Reading side-chain changes in a nanobody against HigB-2

The starting design is a 119-residue nanobody (VHH) that sits with all three CDR loops against the toxin HigB-2. The structures and binding effects described here come from computer models, and none is measured.

Target sequence: MLFIETHIFTEDVKELLNDDEYREFQQFMADNPDWGDVIQNTGGLRKIRWAARGKGKRGGVRVIYYHKVTESQIRLLLIYKKGVQDDLSEGDKRQLRALTEGW

Starting binder: QVQLVESGGGLVQPGGSLRLSCAASGFTFGLIVMYWVRQAPGKGPEWLSHMITVGNLKKYTDSVKGRFTISRDNAKNTLYLQMNSLKPDDTAVYYCVAFFESVPGPYYWGQGTQVTVSS

A model of the two together, with the target as the first chain:
């Protein structure tokens, strides 16, 4: 399983997860690439709620990602804590659809 | 052509406020990261804040958290930095910067706007 990060994901994950927690997340995603809920009208993006082992409910993160099945890739777009971002607007989804159109 | 034009800088007294604007043009749809970066004379750049063109995710460096607020007006394609409780140490040239997630490439920089905080 290949992980491909956006620039912003790379920056933000370092603020939210330590190295061991991020490896735990990557292993979970490798074993469960379709666990996240499909986000309608984005061309197949998914949102997953995840917390490292030993973290409480408030230690969790949200990740927006894409599973490119034909290439065994997980493309990690955004990571943030609960409550930082509301549901994506229709305008947001159109911008994300434009990104995923060539995927 | 990507163009970023900053405005709103000037001379202000300590404790004062300024609102910087960055008019953006030449963008296609996609995931874009917009930054405010400042550079004082003889110092390296300091990356203050960023937000993305999707959703409402915002980040701040510790030195400005609670005093500066980044925002965006999608209808005007304009990025803002509201700066409150200004200090002499905030004196710098402030740049608007963009990074396009959909295309490998450089950061795109505006020409900058001078902010001077002095009695």
């Amino acid at each position: 399983m290949l992980f491909i990060e956006t620039h912003i994901f790379t920056e933000d994950v370092k603020e939210l997860l330590n190295d061991d927690e991020y490896r735990e997340f990557q292993q979970f995603m490798a074993d469960n690439p379709d666990w996240g809920d499909v986000i309608q009208n984005t061309g197949g993006l998914r949102k997953i709620r995840w917390a490292a082992r030993g973290k409480g409910k408030r230690g969790g993160v949200r990740v927006i990602y894409y599973h490119k099945v034909t290439e065994s890739q997980i493309r990690l777009l955004l990571i943030y804590k609960k409550g930082v971002q509301d549901d994506l607007s229709e305008g947001d989804k159109r911008q994300l659809r434009a990104l995923t159109e060539g995927w | 052509q990507v163009q970023l034009v900053e405005s709103g800088g000037g001379l202000v007294q300590p404790g004062g406020s300024l609102r910087l604007s960055c008019a953006a043009s030449g963008f296609t749809f996609g995931l874009i990261v917009m930054y405010w970066v400042r550079q004082a004379p003889g110092k390296g750049p300091e990356w203050l804040s960023h937000m993305i063109t999707v959703g409402n995710l915002k980040k701040y460096t510790d030195s400005v958290k609670g005093r500066f607020t980044i925002s965006r007006d999608n209808a005007k394609n304009t990025l803002y930095l509201q700066m409150n409780s200004l200090k002499p140490d905030d004196t710098a040239v402030y740049y608007c910067v963009a990074f396009f997630e959909s295309v490998p490439g450089p950061y795109y920089w505006g020409q900058g706007t001078q902010v001077t905080v002095s009695s």

Numbering runs sequentially along each chain, with no antibody scheme. The binder's V33, Y35, H50, I52, F99, E101 and Y107 gather around a target helix bearing H7, I8 and E11, and the binder's K59 forms a salt bridge with E15 farther along it. Binder residues 54 to 57 lie across the target's Y80, Q85 and a second helix that includes D92. The binder's F29 and L31 meet that helix at A98 and L99. Each mutant is a change to the binder, built on and compared with the running best, which is initially this design.

G30R replaces a CDR1 glycine that only grazes the target's Q95. Carrying G30R, the binder is predicted to bind far worse than the running best. The arginine does no more than graze Q95 either, and the binder's F29 loses its packing on the target's A98. A long side chain here may disturb the loop while offering nothing in return.

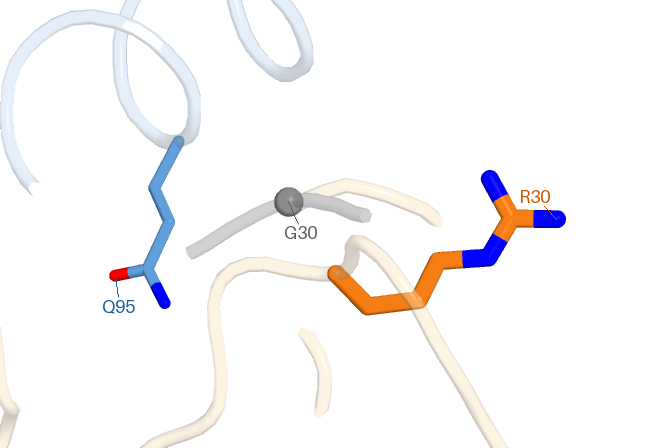
G30R near the target's Q95, with the old side chain gray, the new one orange and target residues blue. These views use one predicted model apiece and draw its polar contacts as dashes; the description keeps to bonds found in a majority of the models.

Next door, F29L changes the CDR1 phenylalanine that packs against the target's A98. This change has a roughly neutral influence on predicted binding and is not kept. Leucine only brushes Q95 and A98, while the binder's G30 gains a backbone hydrogen bond to Q95. The loss and gain may cancel, and the ring appears dispensable.

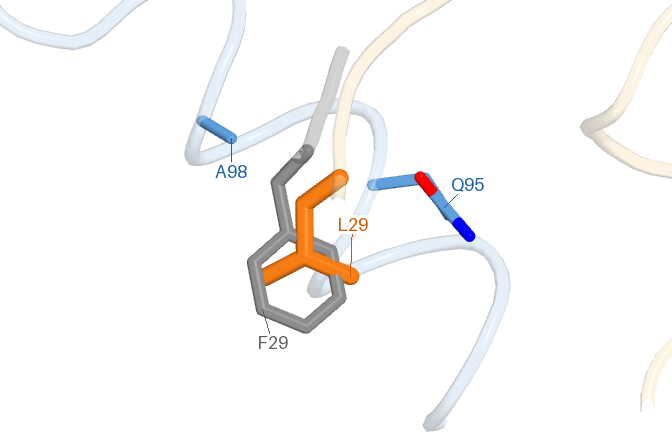
F29L with the target's Q95 and A98.

N56E and E101F come together. In CDR2, N56 has a backbone hydrogen bond with the target's Q85. In CDR3, E101 rests on the target's T6 and H7 and hydrogen-bonds to the backbone of H7 and I8. The pair hurts predicted binding badly, and the model cannot place the binder with confidence. Phenylalanine cannot reproduce the glutamate's hydrogen bonds, which is a plausible cause, but N56E could also contribute.

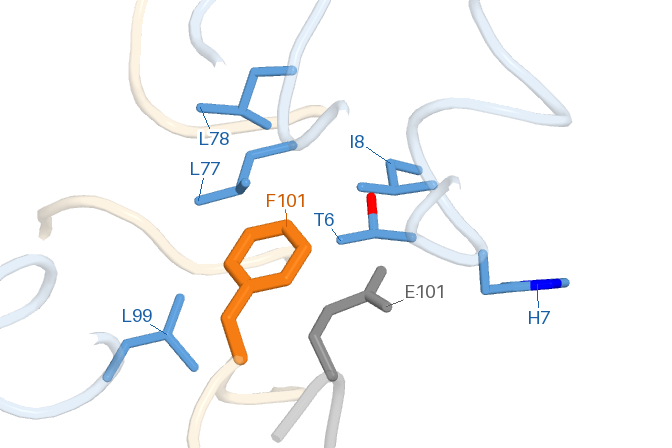
E101F with the target's T6, H7, I8 and L99.

Another mutant combines G55S, at a CDR2 glycine making a backbone hydrogen bond to the target's D92, with E101D, at that same glutamate. By the model's reckoning, this variant is a far weaker binder than the running best, again without a reliable pose. Aspartate keeps the charge but is one carbon shorter, so it may fall short of the target backbone. The serine's share is unknown.

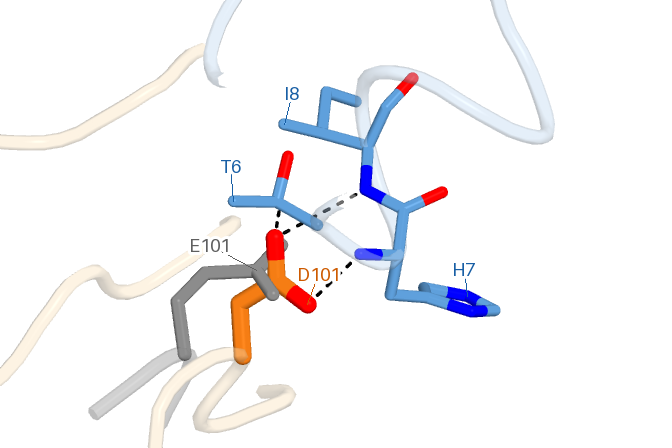
E101D with the target's T6, H7 and I8.

V33F enlarges a CDR1 valine packed on the target's I8, and its partner Y107F removes the hydroxyl from a CDR3 tyrosine that hydrogen-bonds to the target's H7. Carrying both, the binder is expected to bind much worse than the running best. No trustworthy arrangement emerges, so crowding at I8 and a missing bond to H7 are both only guesses.

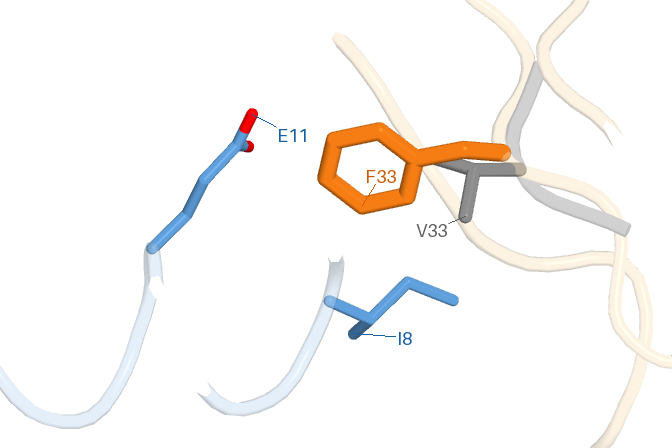
V33F with the target's I8 and E11.

T53K and N56W both fall in CDR2, where T53 lightly touches the target's D92 and Q95 and N56 has its backbone bond to Q85. Together they strongly disfavor binding in the model, which settles on no dependable pose. Two larger side chains may be more than this turn can hold, but their effects cannot be separated.

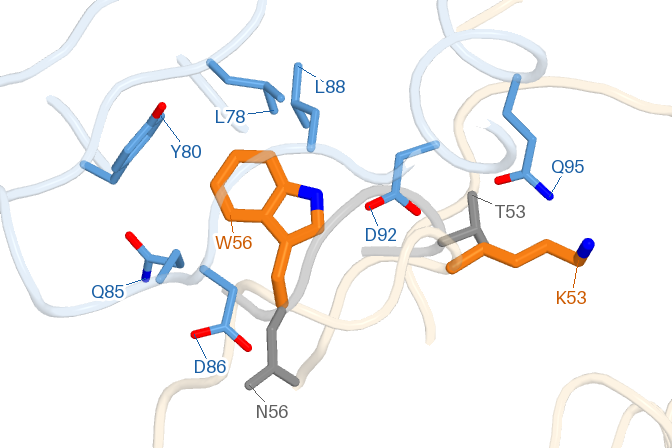
T53K and N56W with the target's Y80, Q85, L88, D92 and Q95.

H50L replaces a CDR2 histidine that leans on the target's I8, and is paired with E101D at the glutamate bonded to the backbone of H7 and I8. These changes are predicted to hurt binding severely and leave the pose uncertain. E101D has now fared badly with different partners, which casts suspicion on it without clearing H50L.

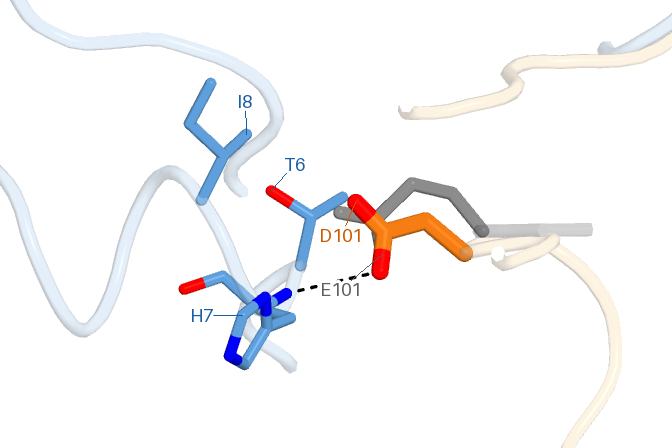
E101D, from the mutant that also carries H50L, with the target's T6, H7 and I8.

I52R changes a CDR2 isoleucine packed against the target's I8 and L78, while Y107L changes the tyrosine bonded to H7. By the model's reckoning, this variant is much weaker than the running best, and it cannot be positioned reliably. A long, charged arginine may fit poorly between hydrophobic residues, and leucine cannot supply the tyrosine's hydrogen bond. Either could be responsible.

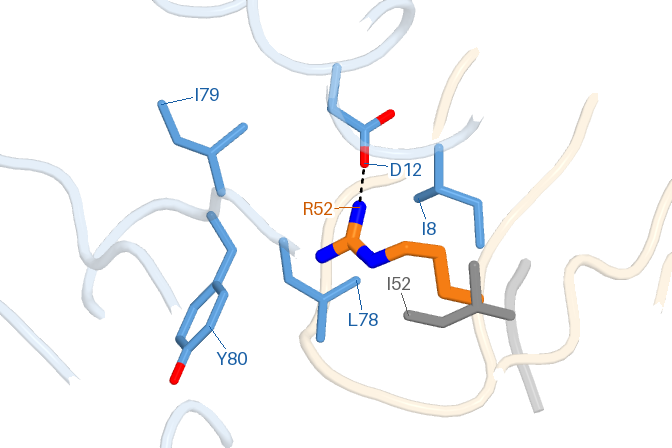
I52R with the target's I8, D12, L78 and Y80.

T53N and G55L return to the CDR2 turn, where T53 skims the target's D92 and Q95 and G55 has only its backbone bond to D92. Carrying the pair, the binder is predicted to bind better, and it becomes the running best. N53 remains a glancing contact, while L55 keeps the backbone bond and packs on the target's Y80 and L88. The binder's G30 also gains a backbone bond to Q95, and its L31 reaches L78. Leucine covering a hydrophobic patch is the likeliest explanation, though neither change is tested alone.

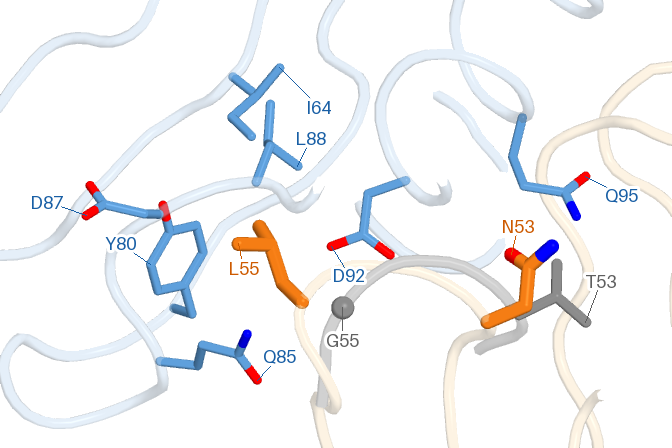
T53N and G55L with the target's Y80, Q85, L88, D92 and Q95.

N53Q and L55R alter those same positions, the asparagine skimming D92 and Q95 and the leucine lying on Y80 and L88. They heavily disfavor predicted binding. Q53 now packs on Q95. R55 keeps the leucine's contacts, adds the target's D86 and hydrogen-bonds to the backbone of Q85 and D87, but the binder's K59 loses its salt bridge to E15. That loss, or the cost of burying a charge on a hydrophobic patch, may outweigh the added contacts.

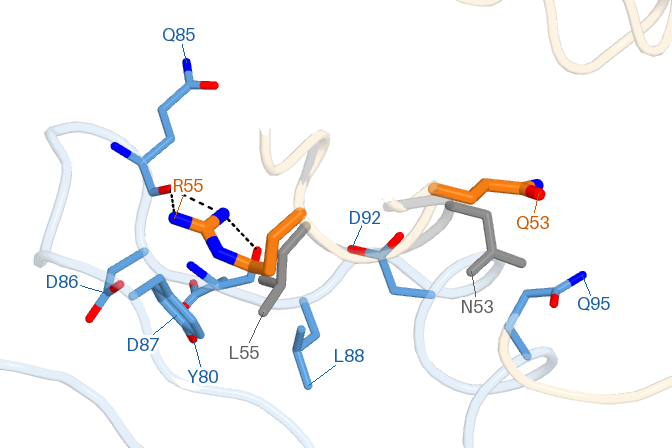
N53Q and L55R with the target's Y80, Q85, D86, D87, L88, D92 and Q95.

L31D replaces the CDR1 leucine that packs on the target's L78 and L99. The change hurts computed binding greatly. Aspartate still meets L99 but not L78, and the binder's G30 loses its bond to Q95. New packing by the binder's Y35 on E11 and V54 on L78 does not compensate, probably because a carboxylate is costly to bury among leucines.

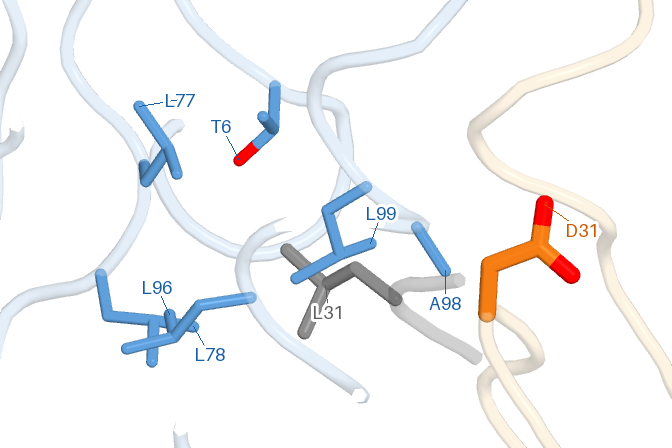
L31D with the target's L78, L96, A98 and L99.

Y35P removes a tyrosine that hydrogen-bonds to the target's H7 and E11, and L55A trims the leucine on Y80 and L88. By the model's reckoning, this variant is a far weaker binder than the running best. P35 holds no lasting contact with the target. A55 keeps the backbone bond to D92 but packs only on Q85. Both losses could matter, and proline may also strain the binder's strand.

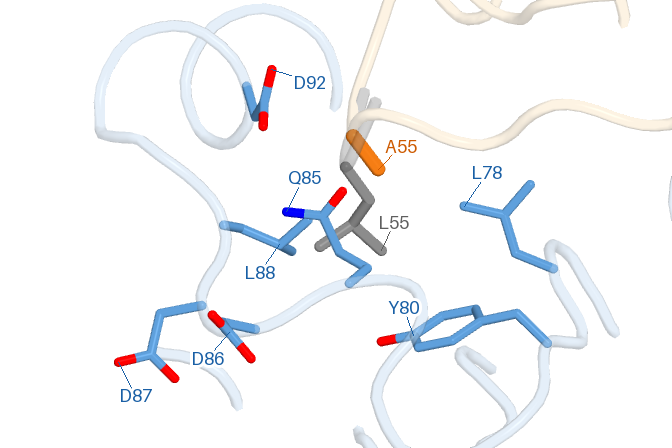
L55A with the target's Y80, Q85, L88 and D92.

G30R is tried again, now that the glycine has a backbone bond to the target's Q95, along with Y35F at the tyrosine bonded to H7 and E11. Carrying both, the binder is expected to bind far worse than the running best. Neither new residue stays in contact with the target. The binder's L31 leaves L78 and its Y107 loses the bond to H7, although its R72 gains a salt bridge to D92 and its E101 packs on I8. Since G30R is already damaging alone, the value of the tyrosine hydroxyl remains unsettled.

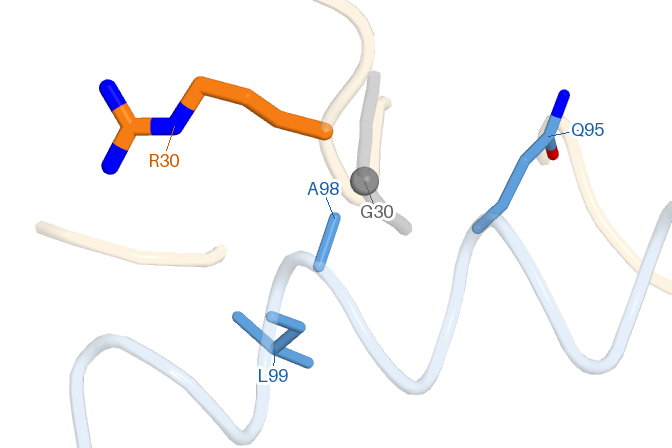
G30R with the target's Q95, A98 and L99.

F29L also returns, this time with V33T. In the running best, F29 lies against the target's Q95 and V33 against I8. These CDR1 changes favor binding in the model, and both are carried forward. L29 packs on A98, and T33 stays on I8. Threonine is close to valine in shape but more polar, which may suit a spot near the target's E11. The earlier neutral F29L points toward V33T, but that was a different background, and the contacts do not clearly explain the gain.

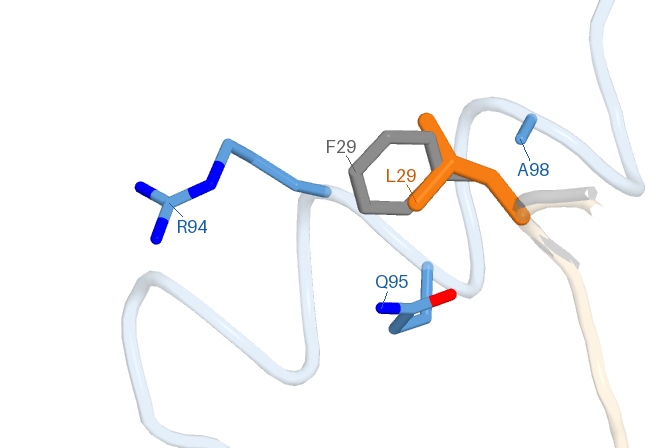
F29L with the target's R94, Q95 and A98.

L55F alone enlarges the leucine that packs on the target's Y80 and L88 and has a backbone bond to D92. The change is predicted to hurt binding sharply. The ring touches the target's I64, L78, Q85 and L88, but gives up both Y80 and the D92 bond. It seems too bulky to sit as leucine does, so hydrophobic character alone is apparently not enough.

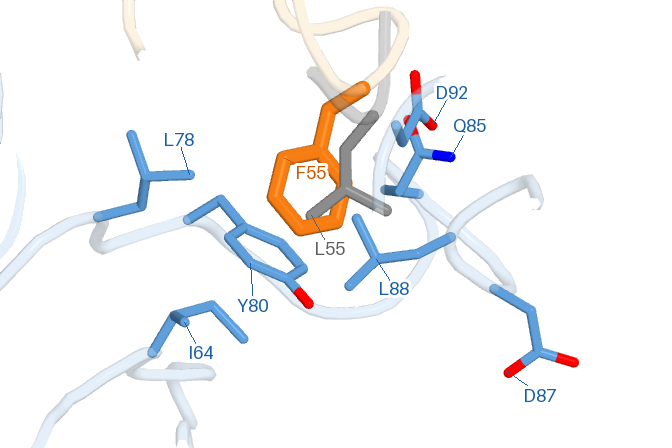
L55F with the target's I64, L78, Y80, Q85, L88 and D92.

L31S puts a small polar residue in place of the leucine on the target's L78 and L99. By the model's reckoning, the variant is much weaker than the running best. Serine merely brushes Q95 and L99, and the binder's G30 again loses its bond to Q95, even as its E101 picks up packing on the target's L99. With both serine and aspartate faring badly, the common cause is probably lost hydrophobic packing.

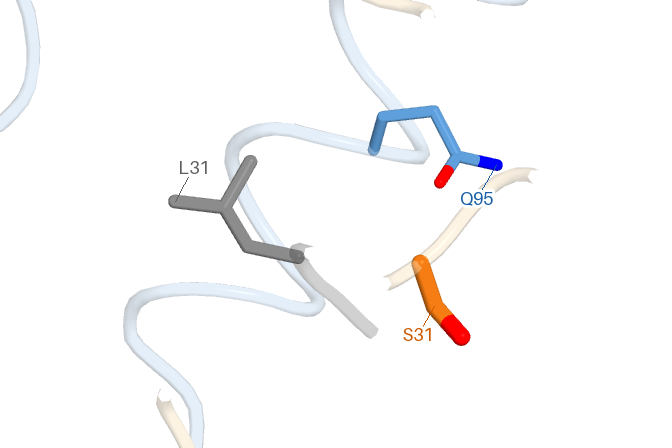
L31S near the target's Q95, with the old binder laid onto the new pose.

I52T shrinks the isoleucine touching the target's I8 and L78. Carrying I52T, the binder is predicted to bind better, and it becomes the running best. Threonine keeps I8 and lets go of L78, so the contacts alone do not explain the improvement. A smaller branched residue may let its neighbors settle more comfortably, which would also fit the poor showing of the mutant with arginine here.

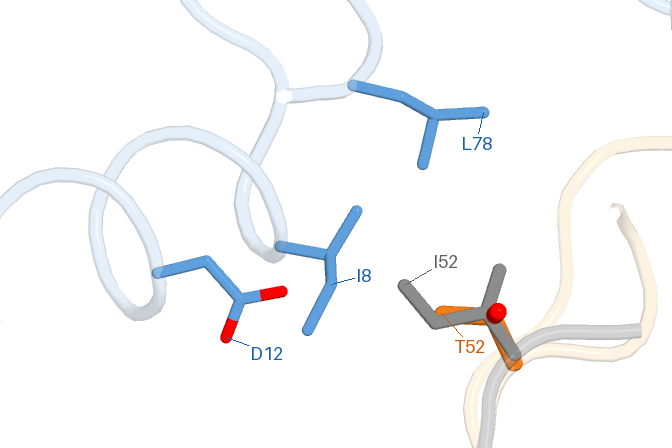
I52T with the target's I8, D12 and L78.

T33M lengthens the threonine that packs on the target's I8. This change disfavors predicted binding and is not kept. Methionine reaches E11 as well as I8, and the binder's L29 gains packing on Q95. The binder's E101 gains a hydrogen bond to H7, but its Y107 loses both its bond and its packing there. Extra bulk probably unsettles the arrangement around H7, consistent with the earlier mutant containing V33F.

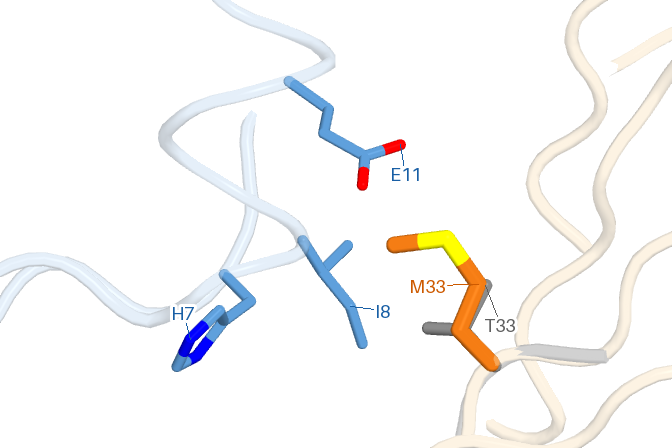
T33M with the target's H7, I8 and E11.

The best design overall carries F29L, V33T, I52T, T53N and G55L. It is predicted to bind far better than the start, and its interface is modelled with confidence.

Final binder: QVQLVESGGGLVQPGGSLRLSCAASGFTLGLITMYWVRQAPGKGPEWLSHMTNVLNLKKYTDSVKGRFTISRDNAKNTLYLQMNSLKPDDTAVYYCVAFFESVPGPYYWGQGTQVTVSS

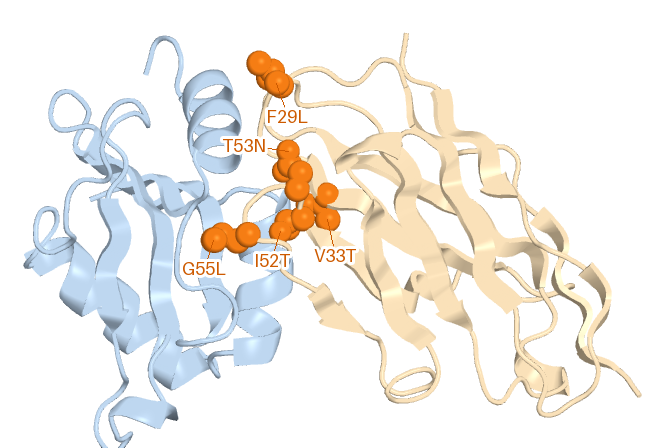
The whole final complex, with the target pale blue, the binder pale orange and side chains that differ from the start as orange spheres.

Against HigB-2, the predictions favor leucine-sized hydrophobic side chains in two places: binder position 31, on the target's L78 and L99, and position 55, on Y80, Q85 and L88 with its backbone bonded to D92. The binder's V54 and L57 extend this packing over L78, Y80 and L96. Around the target's I8, they favor compact branched residues, with threonine at binder positions 33 and 52. Position 30 does best left as glycine, while 29 accepts leucine.

The favored design also keeps a polar network, with the binder's E101 bonded to the backbone of H7 and I8, Y107 to H7, Y35 to E11, H50 to D12 and K59 to E15. These are sensible to preserve, though none is tested by a single change. The predictions argue against arginine at 30, small polar or charged residues at 31, extra bulk at 33 and phenylalanine at 55, and less firmly against arginine at 52 or 55. A side chain that reaches more of the target can still be predicted to weaken binding when existing contacts are lost along the way.